Engineer: The target is a bacterial acylphosphatase: MKAKILQINVIGRVQGVFFREYTRRTAQKLGITGWVKNCPDGSVELMASGTNEQLDALITWLYHGSPNAEVQKVFSKVISPEQTFHSFEITF

The starting nanobody, numbered sequentially, is: QVQLQESGGGLVQAGGSLRLSCAASGRTSGIYIMAWFRQTPGKEREFVAAINWATGRTLYADSVKGRLTISRGNAKNTVSLQMNVLKPDDTAVYYCAALVVRRGIYSAYWGQGTQVTVSS

Computed backbone of the complex, before any changes:
């Protein structure tokens, strides 16, 4: 019932393939708030707030990803809930 | 390594029903979530329903609430998707997915998909 926050790292060929835009759409459809960004090392990072079930569905989708993405690994950790998000956005 | 096999797809008239099934085999210990996604040509793969393996808690996409039901099947490591009051918009390839978690590392496995076609 209560939302939790995950910091998620996505490793693979995930930049330059519209990965962030597809992630934003999926997160919004799932009711997840937070953000997604490209990292300098070529990975993608998310901060995602939602119920366990919503977050689990997002992580499952992330392994499929955008059509041209190739996801190798997904890592996550729970973050203390001192943050509040009102939407899901691409950030920089 | 987990292998997923979907079954139950087919052609059905609008308003009709189908029941999809997905069986998981291989290294099935550690399955955390079983889920259904669907995809039409030219569109992104979209979430349909999921069930947490340990708790039985479910989640549904808004577009399918009240019409589709995910449940654990009678056979070991099986999930079902009961699909009622089907609409042409439900036409898609339906993919079974399993999320496995070991030591905080996720692995996802996907089936080959089963076609559902809803005619008017």
């Amino acid at each position: 019932m209560k939302a939790k926050i995950l910091q998620i790292n996505v490793i693979g060929r995930v930049q330059g393939v519209f990965f962030r835009e597809y992630t934003r759409r999926t997160a919004q459809k799932l009711g997840i708030t937070g953000w997604v960004k490209n990292c300098p090392d070529g990975s993608v990072e998310l901060m995602a707030s939602g119920t366990n079930e919503q977050l689990d569905a997002l992580i499952t989708w992330l392994y499929h990803g955008s059509p041209n993405a190739e996801v190798q690994k997904v890592f996550s950790k729970v973050i203390s809930p001192e943050q509040t998000f009102h939407s899901f956005e691409i950030t920089f | 390594q987990v292998q997923l096999q979907e079954s139950g797809g087919g052609l059905v008239q609008a308003g009709g029903s189908l029941r999809l099934s997905c069986a998981a085999s291989g290294r099935t210990s550690g399955i955390y979530i079983m889920a259904w996604f669907r995809q039409t040509p030219g569109k992104e793969r979209e979430f349909v329903a999921a069930i947490n393996w340990a708790t039985g808690r479910t989640l549904y996409a808004d577009s399918v609430k009240g019409r589709l039901t995910i449940s654990r099947g009678n056979a070991k490591n099986t999930v079902s998707l009961q699909m009622n009051v089907l609409k042409p918009d439900d036409t898609a390839v339906y993919y079974c997915a399993a999320l496995v978690v070991r030591r905080g590392i996720y692995s996802a496995y996907w089936g080959q998909g089963t076609q559902v076609t809803v005619s008017s």

Analyst: Every structure and binding outcome here is computed rather than measured.

Engineer: In the binder's CDR3, Ala97 grazes target Thr60 and Leu99 packs against target Ile59. Summarise the predicted effect of A97G with L99F.

Analyst: Greatly reduced binding, with no reliable pose. Phenylalanine may crowd the helix, or glycine may loosen the loop. The starting sequence remains the working design.

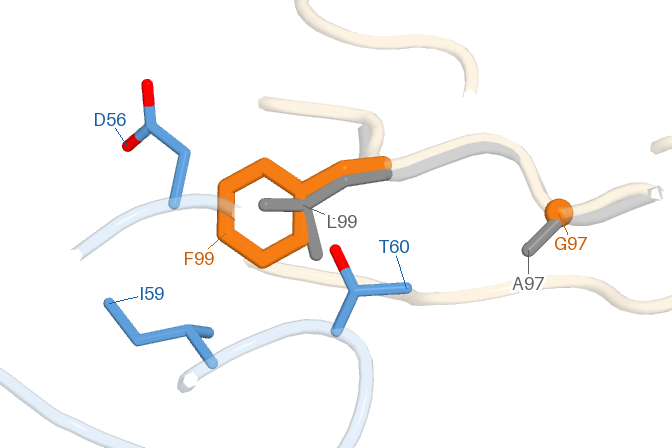
L99F and A97G on the earlier pose near target Asp56, Ile59 and Thr60, with old side chains gray, new ones orange and target residues blue. Here and below, any dashes link polar atoms that lie close in one sampled model; some don't hold up in repeat predictions, and the text doesn't count them.

Engineer: CDR2's Thr58 brushes target Glu53. In CDR3, Tyr106 contacts target Ile59 and Tyr63, and Ala108 also meets Tyr63. Would T58S, Y106W and A108F give a stronger or weaker predicted binder?

Analyst: Much weaker. The binder docks differently: Trp106 meets target Thr26, Lys29 and Leu30, while Phe108 meets Asp56, Ala57 and Thr60. The larger rings may not fit the original arrangement.

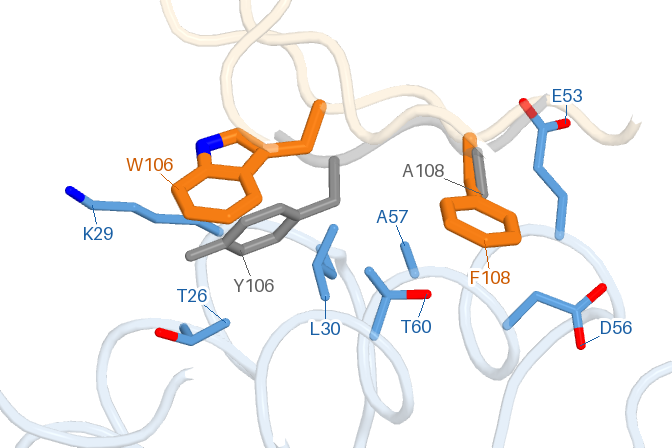
Y106W and A108F, with the old binder overlaid on the new pose, near target Lys29, Leu30, Asp56 and Thr60.

Engineer: CDR2's Arg57 forms a salt bridge with target Glu53, and CDR3's Ser107 skims target Tyr63. Do R57Q and S107K affect predicted binding?

Analyst: They don't appear to, so neither is kept. Gln57 still rests against Glu53 and Lys107 stays peripheral, suggesting the salt bridge is dispensable.

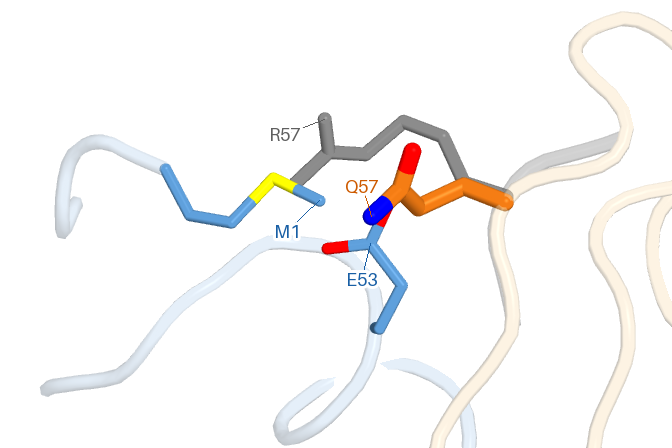
R57Q beside target Met1 and Glu53.

Engineer: CDR1's Ile33 packs against target Asp56, CDR2's Asn52 grazes it, and Ala108 meets target Tyr63. What is predicted for I33H, N52K and A108T?

Analyst: Sharply reduced binding, without a dependable pose. All three add bulk, so crowding is plausible, but none can be singled out.

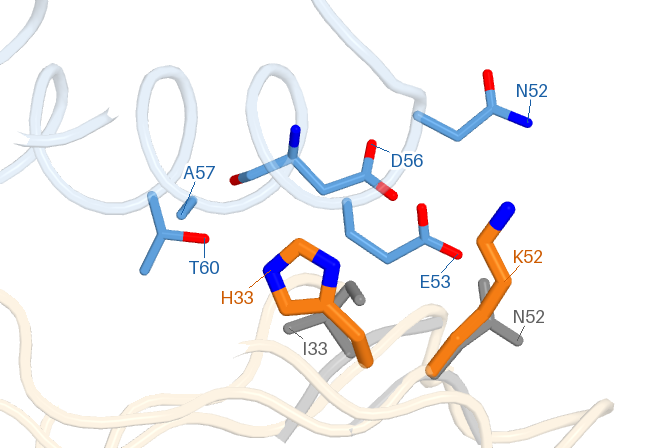
I33H and N52K on the earlier pose near target Glu53, Asp56 and Thr60.

Engineer: Would L99D alone, replacing the leucine against target Ile59, be stronger or weaker?

Analyst: Far weaker in the prediction, with no settled placement. A carboxylate probably suits neither hydrophobic Ile59 nor the target's acidic Asp56 nearby.

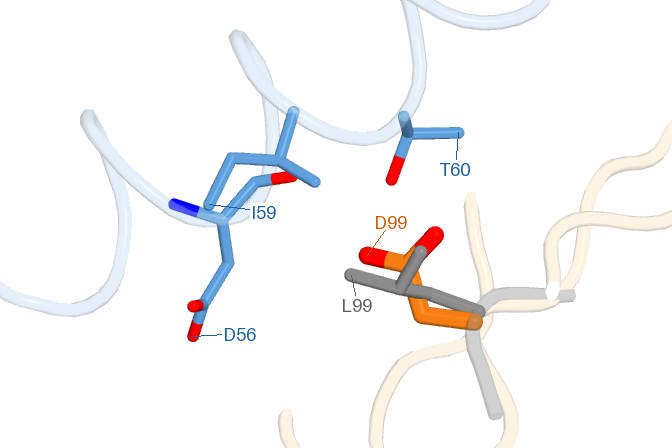
L99D on the earlier pose near target Asp56, Ile59 and Thr60.

Engineer: Arg57 pairs with target Glu53, while Tyr106 packs against target Ile59 and Tyr63. Do R57N and Y106M affect binding?

Analyst: They seem to: predicted binding weakens. Asn57 hydrogen-bonds to Glu53. Met106 keeps Ile59 and a backbone hydrogen bond to Tyr63 but stops packing against that ring, which may be the cost.

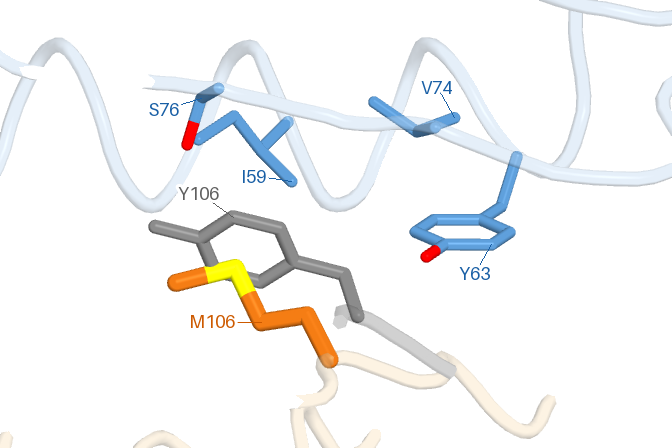
Y106M among target Ile59, Tyr63, Val74 and Ser76.

Engineer: Ile33 lies against target Asp56. Summarise the predicted consequence of I33T.

Analyst: Enhanced binding, making this the working design. Thr33 hydrogen-bonds to Asp56, and a hydroxyl likely suits that carboxylate better than hydrocarbon does. Binder Tyr32 loses its own hydrogen bond there, and Leu99 shifts from target Ile59 to Asp56.

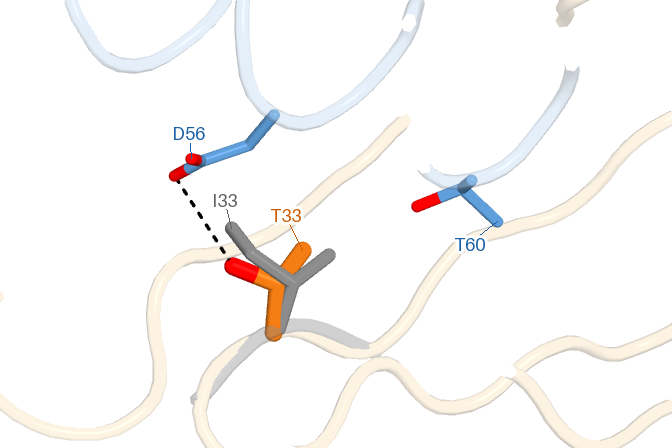
I33T beside target Asp56 and Thr60.

Engineer: CDR1's Tyr32 rests on target Asp56, while Ala97 and Ser107 graze target Thr60 and Tyr63 respectively. Stronger or weaker with Y32S, A97W and S107V?

Analyst: Much weaker by prediction, and no clear pose emerges. Tryptophan may not fit in an alanine's space, though the other changes could contribute.

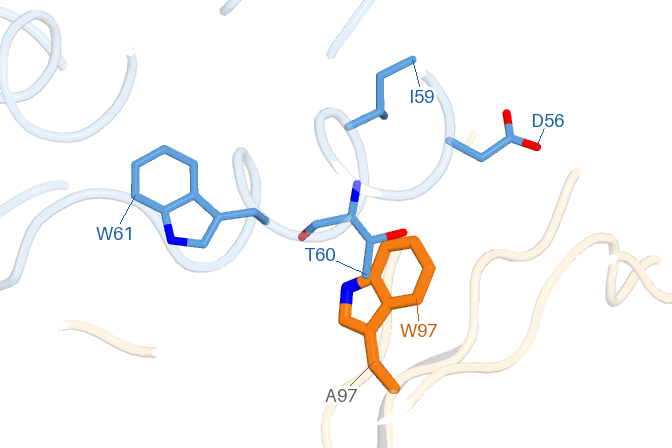
A97W on the earlier pose near target Ile59, Thr60 and Trp61.

Engineer: Asn52 brushes target Asp56, Ala108 meets target Tyr63, and CDR3's Gly104 hydrogen-bonds to target Ser76, backbone to backbone. Do N52D, G104Y and A108Y matter?

Analyst: They seem to: predicted binding falls steeply and the docking is uncertain. Repulsion from Asp56 or crowding by either tyrosine could be responsible.

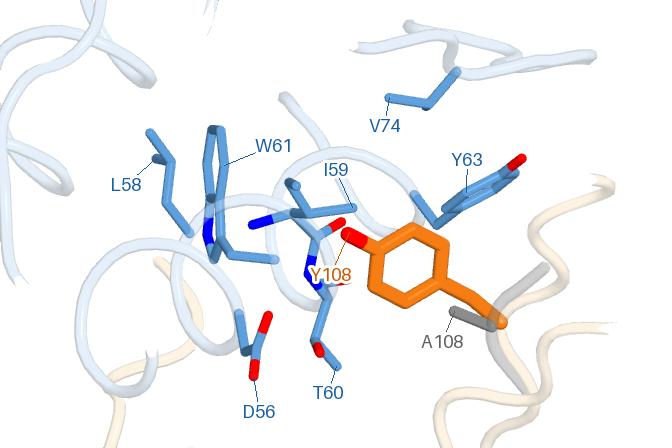
A108Y on the earlier pose near target Ile59, Thr60 and Tyr63.

Engineer: Arg57 now simply packs against target Glu53. What is the predicted consequence of R57Y?

Analyst: Greatly reduced binding, with no trustworthy pose. A rigid ring may fit poorly where a flexible chain lay.

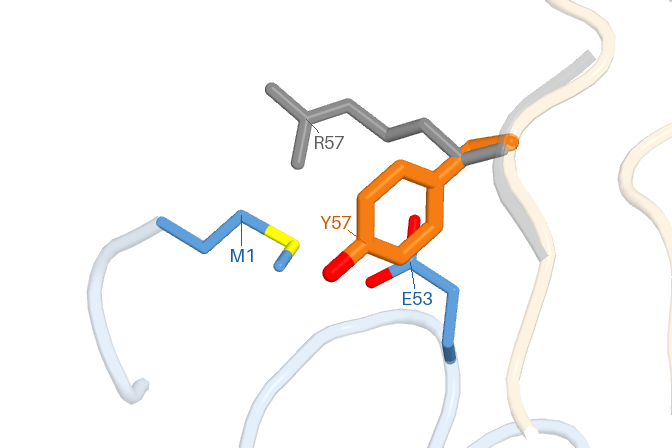
R57Y on the earlier pose near target Met1 and Glu53.

Engineer: Tyr32 sits against target Asp56, and CDR3's Ile105 against Phe75 on a target strand. Would Y32N with I105E be stronger or weaker?

Analyst: Stronger, the prediction says, and both enter the working design. Asn32 hydrogen-bonds to Asp56, while Glu105 still packs against Phe75. A second donor for Asp56 may explain the gain despite a lost salt bridge between binder Glu46 and target Lys29, but neither change is isolated.

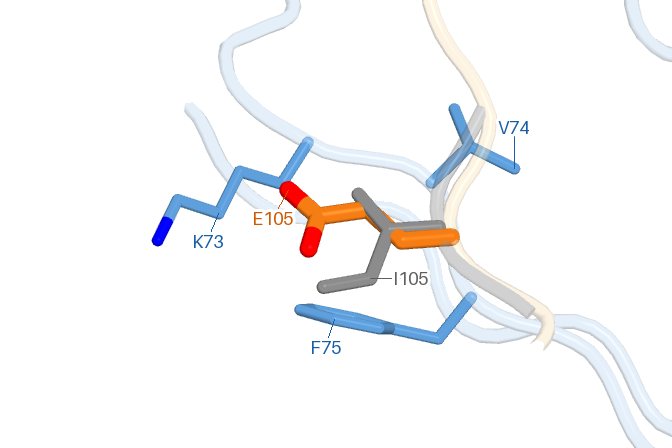
I105E beside target Lys73, Val74 and Phe75.

Engineer: Arg57 touches target Met1 and Glu53, and Gly104 bonds to target Ser76's backbone. Do R57L and G104T affect predicted binding?

Analyst: Not noticeably, so the working design stands. Leu57 keeps the Glu53 contact, and Thr104 keeps the backbone bond, which evidently doesn't require glycine.

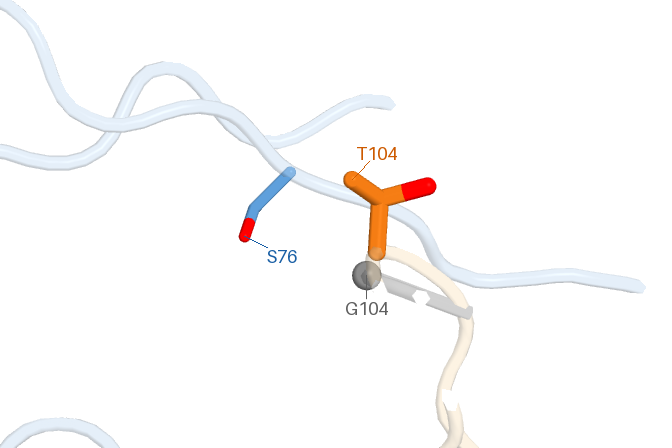
G104T beside target Ser76.

Engineer: CDR3's Arg102 has no lasting target contact. Summarise the prediction for R102V.

Analyst: Essentially unaltered binding, and it isn't kept. Valine makes no steady contact either, which probably explains the indifference.

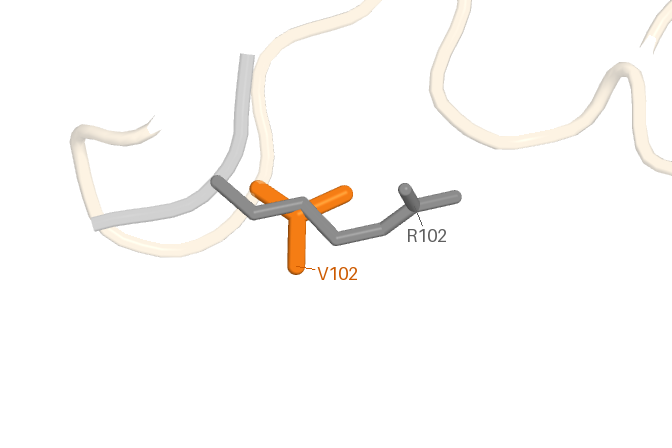
R102V, with no target residue close enough to draw.

Engineer: Asn32 hydrogen-bonds to target Asp56, Leu99 packs against it, and CDR2's Leu59 covers target Glu53 and Gln54. Stronger or weaker with N32P, L59I and L99V?

Analyst: Weaker, as modelled. Ile59 keeps its partners and Val99 reaches target Asp56, Ile59 and Thr60, but Pro32 only grazes Asp56. Proline cannot donate a hydrogen bond, and that loss may outweigh the added contacts.

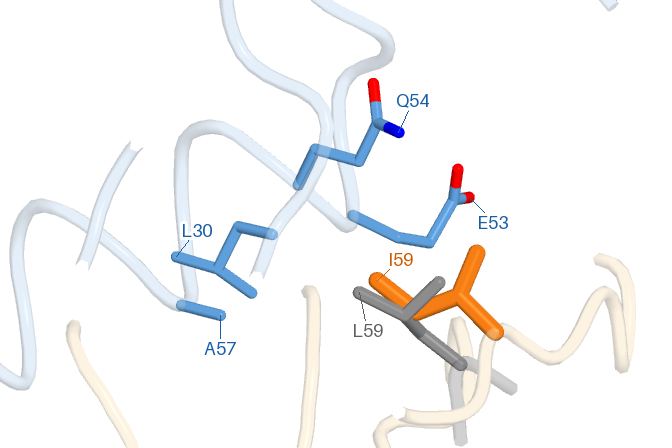
L59I near target Leu30, Glu53, Gln54 and Ala57.

Engineer: Do L59G and G104L, at the positions meeting target Glu53, Gln54 and Ser76, affect binding?

Analyst: They seem to: predicted binding drops heavily, leaving no convincing pose. Glycine removes the side chain packing against the helix, and leucine may crowd the strand.

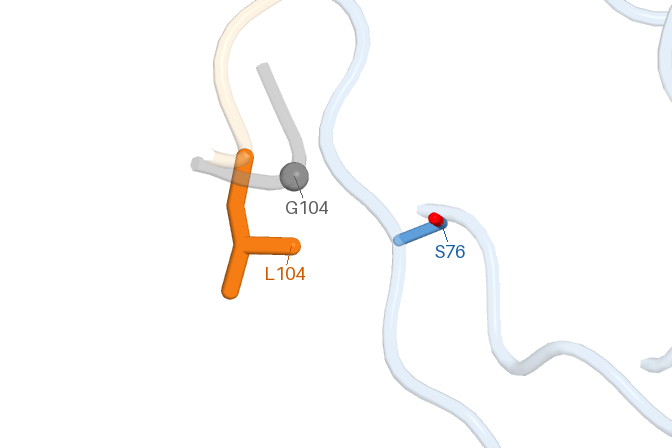
G104L on the earlier pose beside target Ser76.

Engineer: Leu99 touches target Asp56. Tyr106 now packs against target Ile59, Val74 and Ser76 and hydrogen-bonds to Tyr63, Val74 and Ser76. What is predicted for L99N with Y106L?

Analyst: Severely reduced binding, with the placement unresolved. Asparagine gives up hydrophobic surface and leucine lacks tyrosine's ring and hydroxyl, so either could be costly.

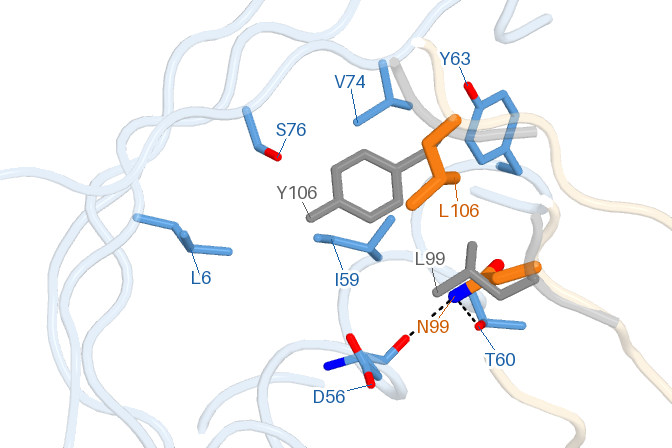
Y106L and L99N near target Asp56, Ile59, Tyr63, Val74 and Ser76.

Engineer: Asn32 hydrogen-bonds to target Asp56, and Glu105 lies against target Phe75. Would N32H with E105M be stronger or weaker?

Analyst: Neither; predicted binding is comparable, and the working design stays. Both contacts survive, suggesting histidine can serve as the donor and position 105 needs no charge.

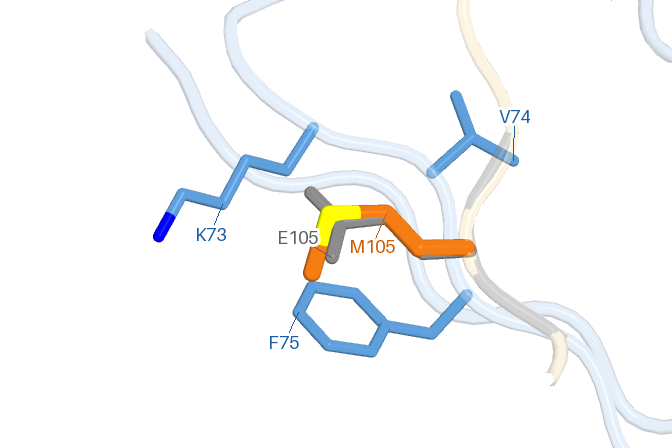
E105M beside target Lys73, Val74 and Phe75.

Engineer: CDR1's Gly30 and CDR3's Val101 make no steady target contact, while Arg57 touches target Met1 and Glu53. Do G30S, R57K and V101N affect binding?

Analyst: They seem to: predicted binding improves, and all three are kept. Lys57 retains both partners, while Ser30 and Asn101 stay off the target. Elsewhere, Thr33, Leu99 and Tyr106 gain packing against target Asp56, Ile59 and Phe75 respectively, and Glu105 leaves Phe75. The loops may settle differently, but the contacts don't reveal which change helps.

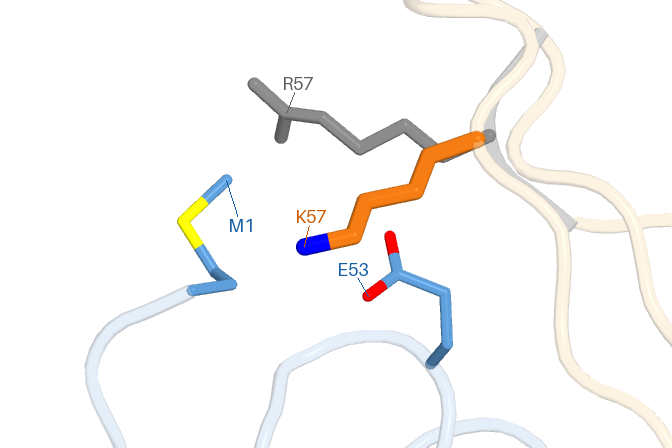
R57K beside target Met1 and Glu53.

Engineer: Which candidate is best overall?

Analyst: That last one, carrying G30S, Y32N, I33T, R57K, V101N and I105E. It is predicted to bind far better than the start, with a confidently modelled interface: QVQLQESGGGLVQAGGSLRLSCAASGRTSSINTMAWFRQTPGKEREFVAAINWATGKTLYADSVKGRLTISRGNAKNTVSLQMNVLKPDDTAVYYCAALVNRRGEYSAYWGQGTQVTVSS

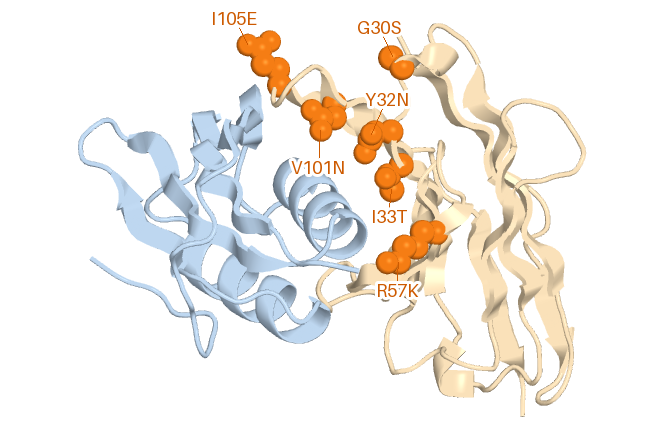
The final complex, target pale blue and binder pale orange, with side chains that differ from the start as orange spheres.

Engineer: What does this target want from a binder?

Analyst: The predictions favor hydrogen-bond donors at binder positions 32 and 33 for target Asp56, leucine at 99 against Asp56 and Ile59, and tyrosine at 106 spanning the helix and the Val74 to Ser76 strand. They favor a flexible side chain at 57 and an aliphatic one at 59 beside target Glu53, with glycine or threonine at 104 bonding to Ser76's backbone.

The unchanged framework supplies the rest: binder Phe37, Arg45, Phe47 and Trp110 cover target Leu30, Ala57, Thr60, Trp61 and His64, while Glu44 pairs with target Lys29.

The predictions argue against aspartate at 99 and tyrosine at 57. Less certainly, since these came in combination, they disfavor extra bulk at 97 or 108, large residues at 104, proline at 32, glycine at 59 and replacing Tyr106.